# Side-chain changes in a nanobody designed against a Paracoccaceae MliC family protein

Target, an MliC family protein from Paracoccaceae: MKRTISSAILLALSSSAALADTSLSVGLQLVDAQLTTSTYACGEIPSIEVRYVLSGAESLALVPVEDEQRIFVQVVAASGARYVSGQYEWWVKGEDGMLTDLIAEDRLMTCEAES

Starting binder, a 121-residue nanobody (VHH): ELQLVESGGGLVQAGGSLTVSCAASGSTYGIISMGWSRQAPGKERELVAEIKFSGRTNYADTVKGRFTISRDNAKNTLYLQMNSLKPEDTAMYYCAAKAFDPLGDDEYTYWGQGTQVTVSG

The predicted pose of the binder on its target:
């Protein structure tokens, strides 16, 4: 008997997996906020929309990554505007932008703002 | 690494037309624009046309209305259609590409070896 008792623990965890589909909503009231939407052409894919939220010293970008919206937070940069969300980086300067996967060290998209 | 190879240069009569091509090989990730520069003997290199990913184009005043830049993304090939050629268009024509570099200068850093265009009058 291999004290495979650890297998019993795994089975118990497996039976509770159905509760992983939980949603949570968080409301934030942003004072004097500005919302700006920019459309970008990113190579051969259809254009993407990036929404920028500025409120006081905080700046967010809502960027679609792999068909899911992610919240990016602006971080310090010597030039342009640099935003991060987990392993992803959205960096813009002038009309140009790049989405990067910092863990894979891979450029996901190179983009230009559309008029 | 990105490599650029020009072709299609040659001798053409004044008033004629010529298309030059630039084949891009290697990774094109991070490239925000491509363009054509030329250098005539005794002259400084001049950017004559550029095209951004969006399709937006810019031209030097000396070639506006005569030259057309285009890109075939499926073939990774850049074209310059040159019409109404003049002897002063005689130059070595270079393909160039610019990468997104928010901390650096806004400069073209990838260059081909060039293709000669000679316009005789």
């Amino acid at each position: 008997m291999k004290r495979t008792i650890s297998s019993a623990i795994l089975l118990a965890l497996s039976s509770s997996a159905a509760l992983a589909d939980t949603s949570l909503s968080v409301g934030l009231q942003l004072v004097d906020a500005q919302l700006t939407t920019s459309t970008y052409a990113c190579g051969e894919i259809p254009s993407i929309e990036v929404r920028y939220v500025l409120s006081g010293a905080e700046s967010l970008a809502l960027v679609p990554v792999e068909d899911e919206q992610r919240i990016f937070v602006q971080v310090v940069a010597a030039s342009g505007a640099r935003y991060v969300s987990g392993q992803y980086e959205w960096w813009v300067k002038g009309e140009d932008g790049m989405l990067t996967d910092l863990i894979a060290e891979d450029r996901l998209m190179t983009c230009e703002a559309e008029s | 690494e990105l490599q650029l190879v020009e072709s299609g240069g040659g001798l053409v009569q004044a008033g004629g037309s010529l298309t030059v091509s630039c084949a891009a090989s290697g990774s094109t990730y991070g490239i925000i624009s491509m363009g054509w520069s030329r250098q005539a003997p005794g002259k400084e290199r001049e950017l004559v046309a550029e095209i951004k990913f969006s399709g937006r184009t810019n031209y030097a005043d000396t070639v506006k209305g005569r030259f057309t830049i285009s890109r075939d993304n499926a073939k990774n090939t850049l074209y310059l259609q040159m019409n109404s050629l003049k002897p002063e268009d005689t130059a070595m024509y270079y393909c160039a590409a610019k990468a997104f570099d928010p901390l650096g200068d806004d400069e073209y850093t990838y260059w081909g070896q060039g293709t000669q265009v000679t316009v005789s009058g």

The site lies mostly on the target's β-strands, around Trp91 to Met98 and Asp106 to Ala113, with neighbouring loops at its edges. In the starting design, binder CDR1 residues Tyr29 and Ile32 rest against target Arg107 and Asp96/Thr110, respectively. CDR2 presents Lys52, Phe53, Ser54 and Arg56 to a region that includes the acidic target residues Glu95, Asp96 and Glu112. CDR3 places Phe100, Pro102 and Leu103 around target Trp91.

All structures and binding outcomes described here are computed, and none comes from an experiment. Residues are numbered sequentially along each chain, without an antibody numbering scheme. Each variant is built on and compared with the baseline, meaning the best design up to that point.

## 1. F53V

The CDR2 change F53V greatly improves predicted binding. Binder Phe53 lies against target Gly43 and Thr110, whereas Val53 sits against the strand residues Cys111 and Glu112. A compact, β-branched side chain may fit this strand surface better than a bulky ring. The gain comes even though binder Lys52 loses its salt bridge to target Asp96, and Val53 is carried forward.

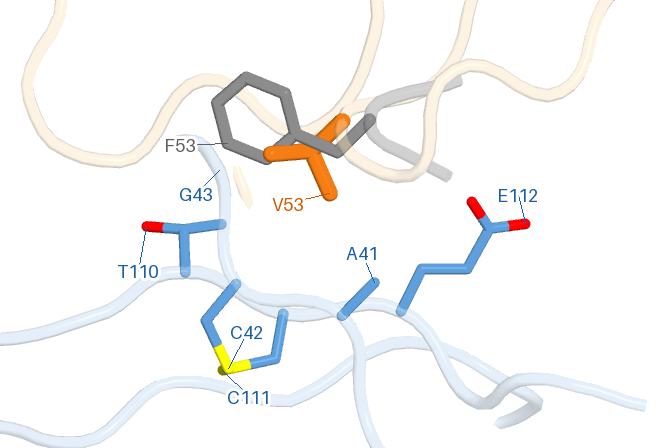
Close-up of F53V, with the old side chain in gray, the new one in orange, and target residues including Gly43, Thr110, Cys111 and Glu112 in blue. Here and below, any dashes link polar atoms that lie close in one sampled model; the discussion ignores those that don't recur across predictions.

## 2. G30Y

With G30Y in CDR1, predicted binding is reduced. Binder Gly30 only grazes target Met98, Arg107 and Thr110, while the tyrosine leans on Arg107. Binder Tyr29 gains a backbone hydrogen bond to target Thr110, but binder Ile32 loses contact with target Asp96. The added ring may shift the loop at a net cost, and Gly30 is kept.

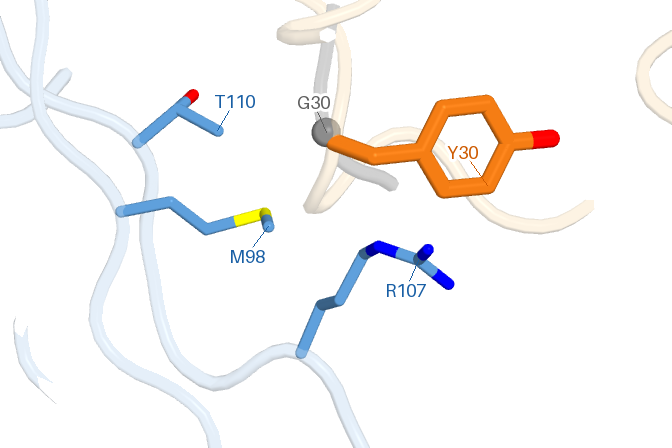
G30Y beside target Met98, Arg107 and Thr110.

## 3. F100T

F100T, in CDR3, sharply reduces predicted binding. The binder's Phe100 ring contacts target Trp91, Val92, Asp96, Gly97 and Met98. The threonine variant cannot be placed reliably on the target, so its contacts are unknown. A small, polar side chain probably cannot cover the surface that the ring occupies, and the change is dropped.

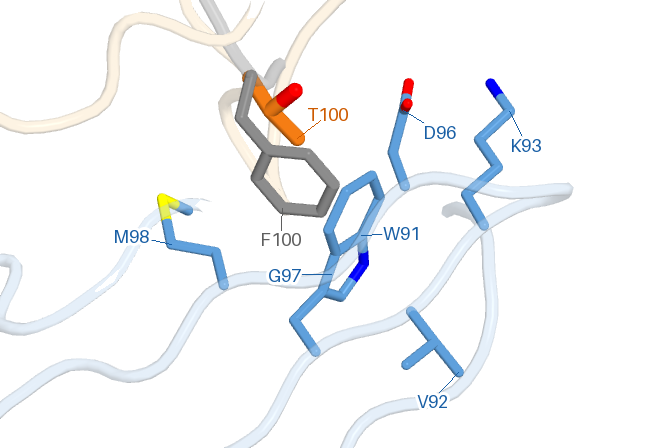
F100T with target Trp91, Val92, Asp96, Gly97 and Met98.

## 4. K52Y

Predicted binding is strongly reduced by the CDR2 change K52Y. Both lysine and tyrosine touch target Glu112, but in the variant binder Arg56 loses its salt bridge to target Glu95. Replacing a flexible cation with a neutral ring plausibly weakens the attraction to this acidic patch and disturbs the rest of the loop. The baseline keeps Lys52.

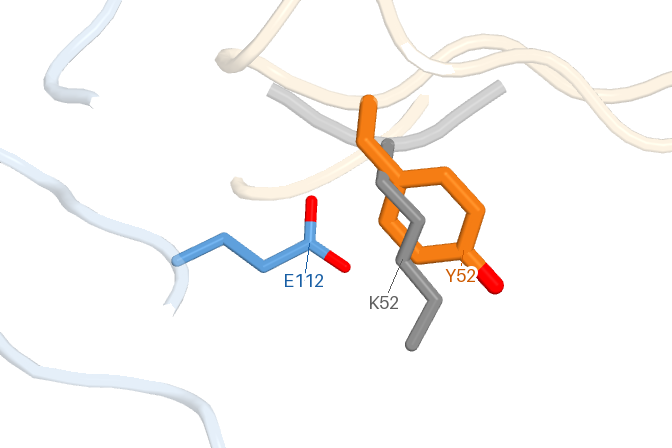
K52Y next to target Glu112.

## 5. F100Y

The CDR3 variant F100Y shows greatly reduced predicted binding. Tyrosine adds only a hydroxyl to the ring that contacts target Trp91, Val92 and Asp96 to Met98, yet no dependable binding geometry emerges. The site may lack either the room or a hydrogen-bond partner for that group. Aromatic character alone appears insufficient, and Phe100 stays.

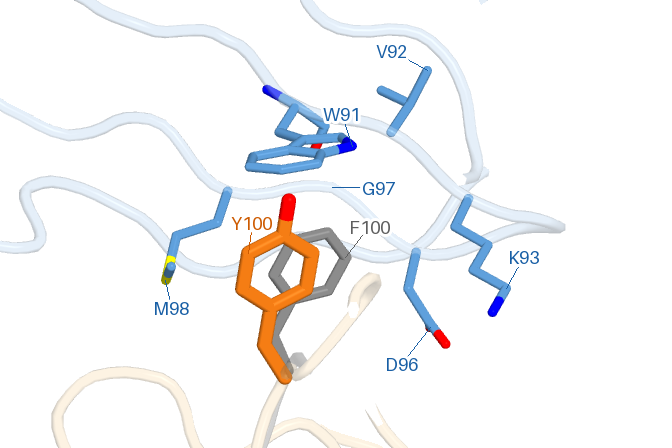
F100Y, overlaid on the baseline pose, with target Trp91, Val92, Asp96, Gly97 and Met98.

## 6. L103R

Introducing L103R into CDR3 reduces predicted binding by a wide margin. Like leucine, the arginine touches target Trp91, but it also brings a positive charge close to target Arg82. Elsewhere, binder Tyr29 loses contact with target Arg107. Charge repulsion and a poorer hydrophobic match may both contribute, and Leu103 is retained.

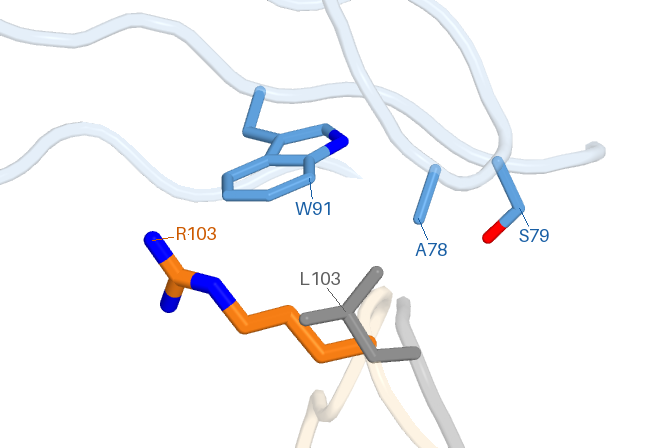
L103R with target Ala78, Ser79 and Trp91.

## 7. R56L/P102S

Together, the CDR2 and CDR3 changes R56L/P102S greatly reduce predicted binding. In the baseline, binder Arg56 forms salt bridges with target Glu95 and Glu112. Binder Pro102 rests on target Trp91 and Lys93 and makes backbone hydrogen bonds to Ser79 and Lys93. The variant has no reliably modelled complex. Loss of the charge, loss of proline's rigidity, or both could be responsible, and neither change is kept.

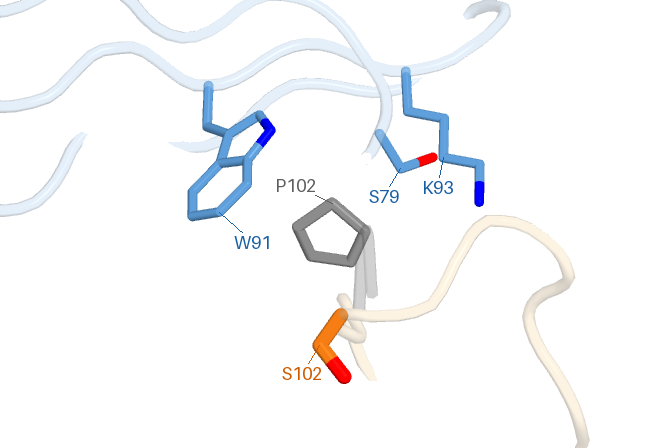
P102S, overlaid on the baseline pose, with target Ser79, Trp91 and Lys93.

## 8. Y29K/E107I

Together, the CDR1 and CDR3 changes Y29K/E107I improve predicted binding. Binder Tyr29 lies against target Arg107, whereas Lys29 forms a salt bridge with target Asp106. Binder Lys52 also gains a salt bridge to target Glu112. Binder position 107 makes no lasting target contact as either glutamate or isoleucine.

Both changes make the binder more positive, which may suit an acidic site, but this variant does not separate their contributions. Both enter the baseline alongside Val53.

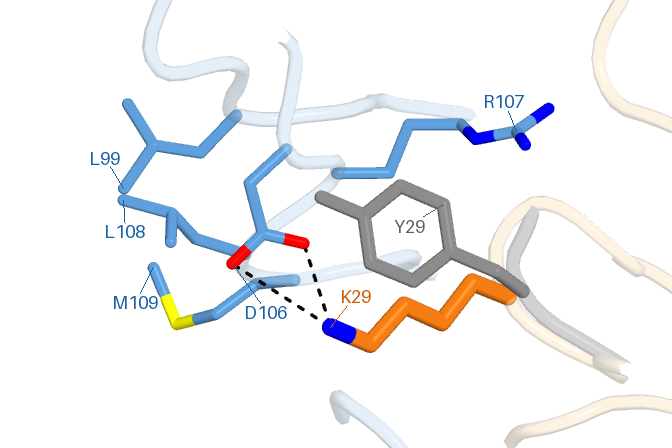
Y29K with target residues including Leu99, Asp106 and Arg107.

## 9. K29L

K29L in CDR1 reduces predicted binding. The salt bridge to target Asp106 disappears, and leucine makes only glancing contact with target Arg107, Leu108 and Thr110. At target Glu112, binder Ser54 gains a backbone hydrogen bond while binder Lys52 loses its salt bridge. Leucine seems to find too little packing to repay the lost charge pairing, so Lys29 remains.

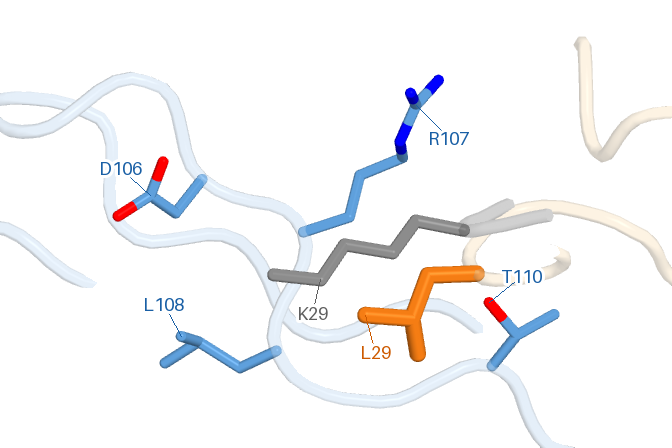
K29L beside target Asp106, Arg107, Leu108 and Thr110.

## 10. P102A

Predicted binding is reduced in the CDR3 variant P102A. Alanine preserves the backbone hydrogen bonds to target Ser79 and Lys93 and the contact with Trp91, but no longer packs against Lys93. Binder Gly104 gains a backbone hydrogen bond to that lysine, while binder Phe100 and Leu103 lose contact with target Val92 and Ala78, respectively. The proline ring probably both supplies packing and holds its neighbours in place, and it is retained.

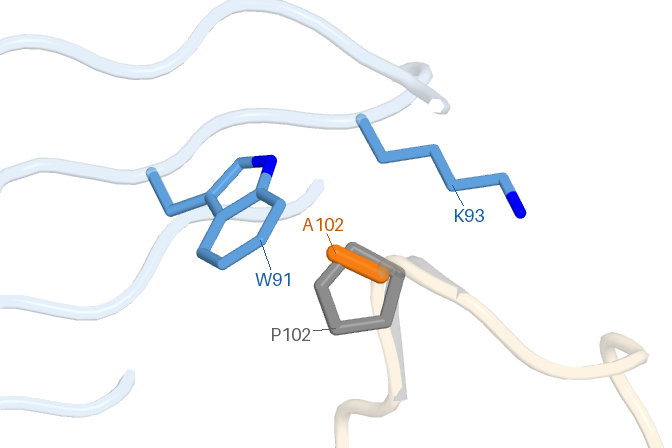
P102A with target Trp91 and Lys93.

## 11. L103R

On the baseline that now carries Lys29 and Ile107, L103R again greatly reduces predicted binding. Here binder Leu103 touches target Ala78 and Trp91, while arginine keeps only the Trp91 contact. No close approach to target Arg82 is evident this time, so that repulsion is unlikely to be the whole explanation. A poor match between a charged side chain and a nonpolar patch would fit both results. The change is not adopted.

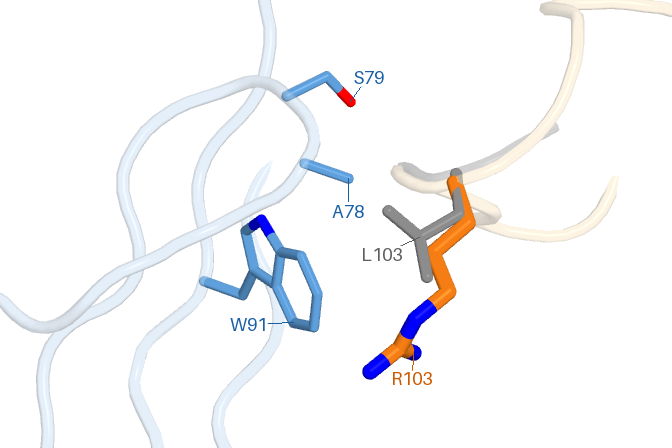
L103R beside target Ala78, Ser79 and Trp91.

## 12. K29F/P102I

The combination K29F/P102I, spanning CDR1 and CDR3, leaves predicted binding much reduced. It removes the binder lysine that pairs with target Asp106 and the proline that sits on target Trp91 and Lys93. The variant's position on the target is too uncertain to assign new contacts. The result agrees with the single changes at these positions, but the loss cannot be divided between them. The baseline stands.

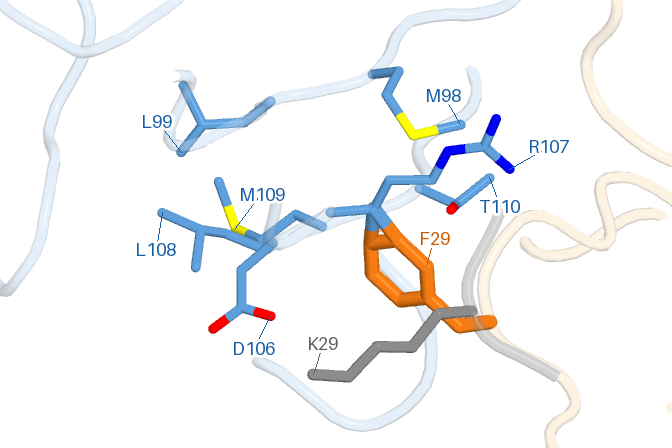
K29F with target residues including Met98, Asp106, Arg107 and Thr110.

## 13. S54W/R56N

Within CDR2, S54W/R56N strongly reduces predicted binding. Binder Ser54 touches and hydrogen-bonds to target Glu112, and binder Arg56 pairs with target Glu95 and Glu112. No trustworthy complex is obtained for the variant. Tryptophan may be too large for the serine's place, and asparagine is short and uncharged, although neither effect is isolated. Both changes are discarded.

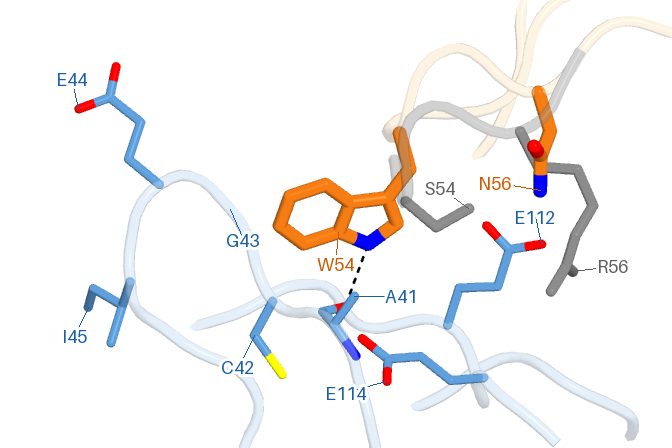
S54W/R56N with target residues including Gly43, Glu44, Glu112 and Glu114.

## 14. K29Y

K29Y restores the starting CDR1 residue, and predicted binding is reduced. Tyrosine only brushes target Asp106, Arg107 and Thr110, and the lysine's salt bridge to Asp106 is lost. Because binder Ile107 is present on both sides of this comparison, the result shows that Lys29 contributes in its own right, probably through that charge pair. Lys29 is kept.

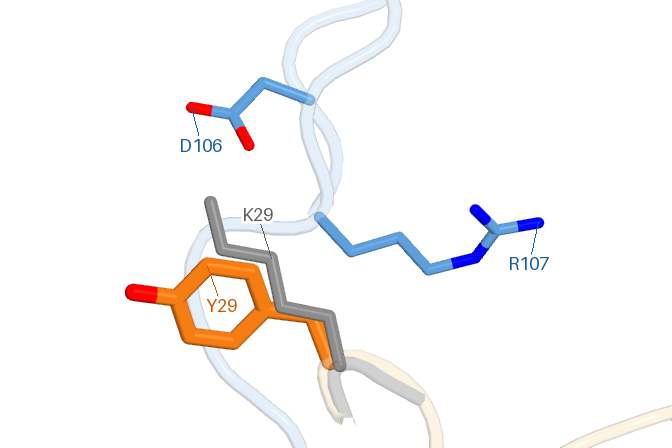
K29Y next to target Asp106 and Arg107.

## 15. K52R

With K52R in CDR2, predicted binding is improved. Binder Lys52 lies against target Glu112 and forms a salt bridge with it. Arginine preserves these interactions and adds a salt bridge to target Asp96. Its longer reach and broad guanidinium group probably let it span the carboxylates more readily than lysine can. Arg52 joins the baseline.

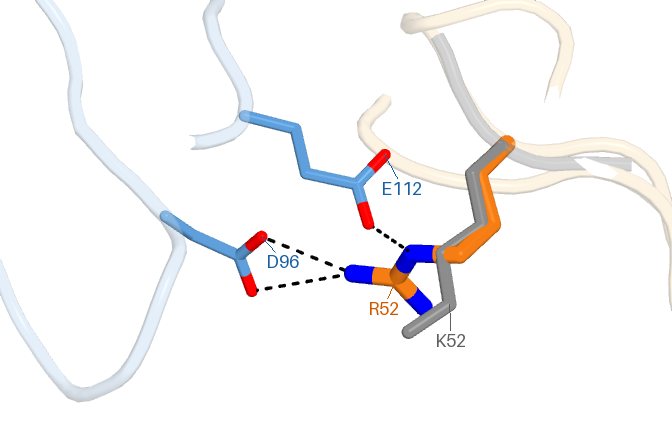
K52R with target Asp96 and Glu112.

## 16. I32Y/F100N

Predicted binding is greatly reduced by I32Y/F100N, in CDR1 and CDR3. In the baseline, binder Ile32 contacts target Asp96 and Thr110, and binder Phe100 covers the surface around target Trp91 and Gly97. The variant yields no reliable arrangement on the target. Given the other results at position 100, losing phenylalanine could be enough to explain this, so the effect of Tyr32 remains unknown. Neither change is carried forward.

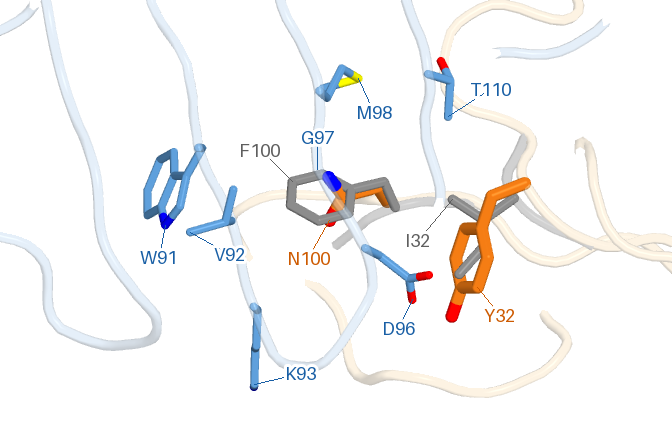
I32Y/F100N, overlaid on the baseline pose, with target residues including Trp91, Asp96, Met98 and Thr110.

## Final design

The best design is variant 15, which carries Y29K/K52R/F53V/E107I. Its predicted binding is greatly improved over the start, and its interface is modelled with confidence.

Final sequence: ELQLVESGGGLVQAGGSLTVSCAASGSTKGIISMGWSRQAPGKERELVAEIRVSGRTNYADTVKGRFTISRDNAKNTLYLQMNSLKPEDTAMYYCAAKAFDPLGDDIYTYWGQGTQVTVSG

In this complex, binder Lys29 also touches target Arg107, and binder Val53 lies along target Thr110 to Glu112. Binder Gly30 makes a backbone hydrogen bond to target Thr110, and framework residue Asn73 touches and hydrogen-bonds to target Glu44. Binder Asp106 sits near target Asp96, a possible repulsion that no variant tests.

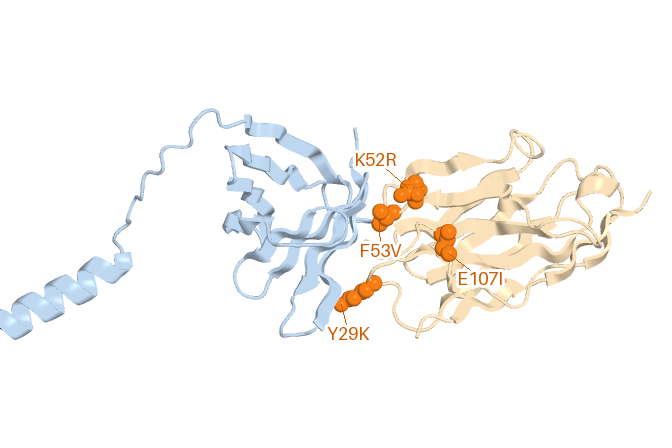
The whole final complex, with the target in pale blue, the binder in pale orange, and side chains that differ from the start as orange spheres.

## What the predictions favor

Around target Trp91, the predictions favor a closely fitted, nonpolar CDR3. This means phenylalanine at binder position 100, proline at 102 and leucine at 103. Even an added hydroxyl at 100 carries a large predicted cost, as does arginine at 103.

Opposite the target's acidic residues, they favor long, positively charged side chains. Binder Arg52 pairs with target Asp96 and Glu112, and binder Lys29 with target Asp106. Binder Arg56 and the small, polar Ser54 complete the network around target Glu95 and Glu112, although they are tested only in paired changes. Within the same loop, compact valine is strongly preferred to phenylalanine at position 53. Binder Ile107 has no demonstrated role of its own.

The changes to avoid in the binder are polar replacements in the CDR3 cluster, loss of the proline, neutral residues at 29 or 52, and bulky rings at 30 or 53.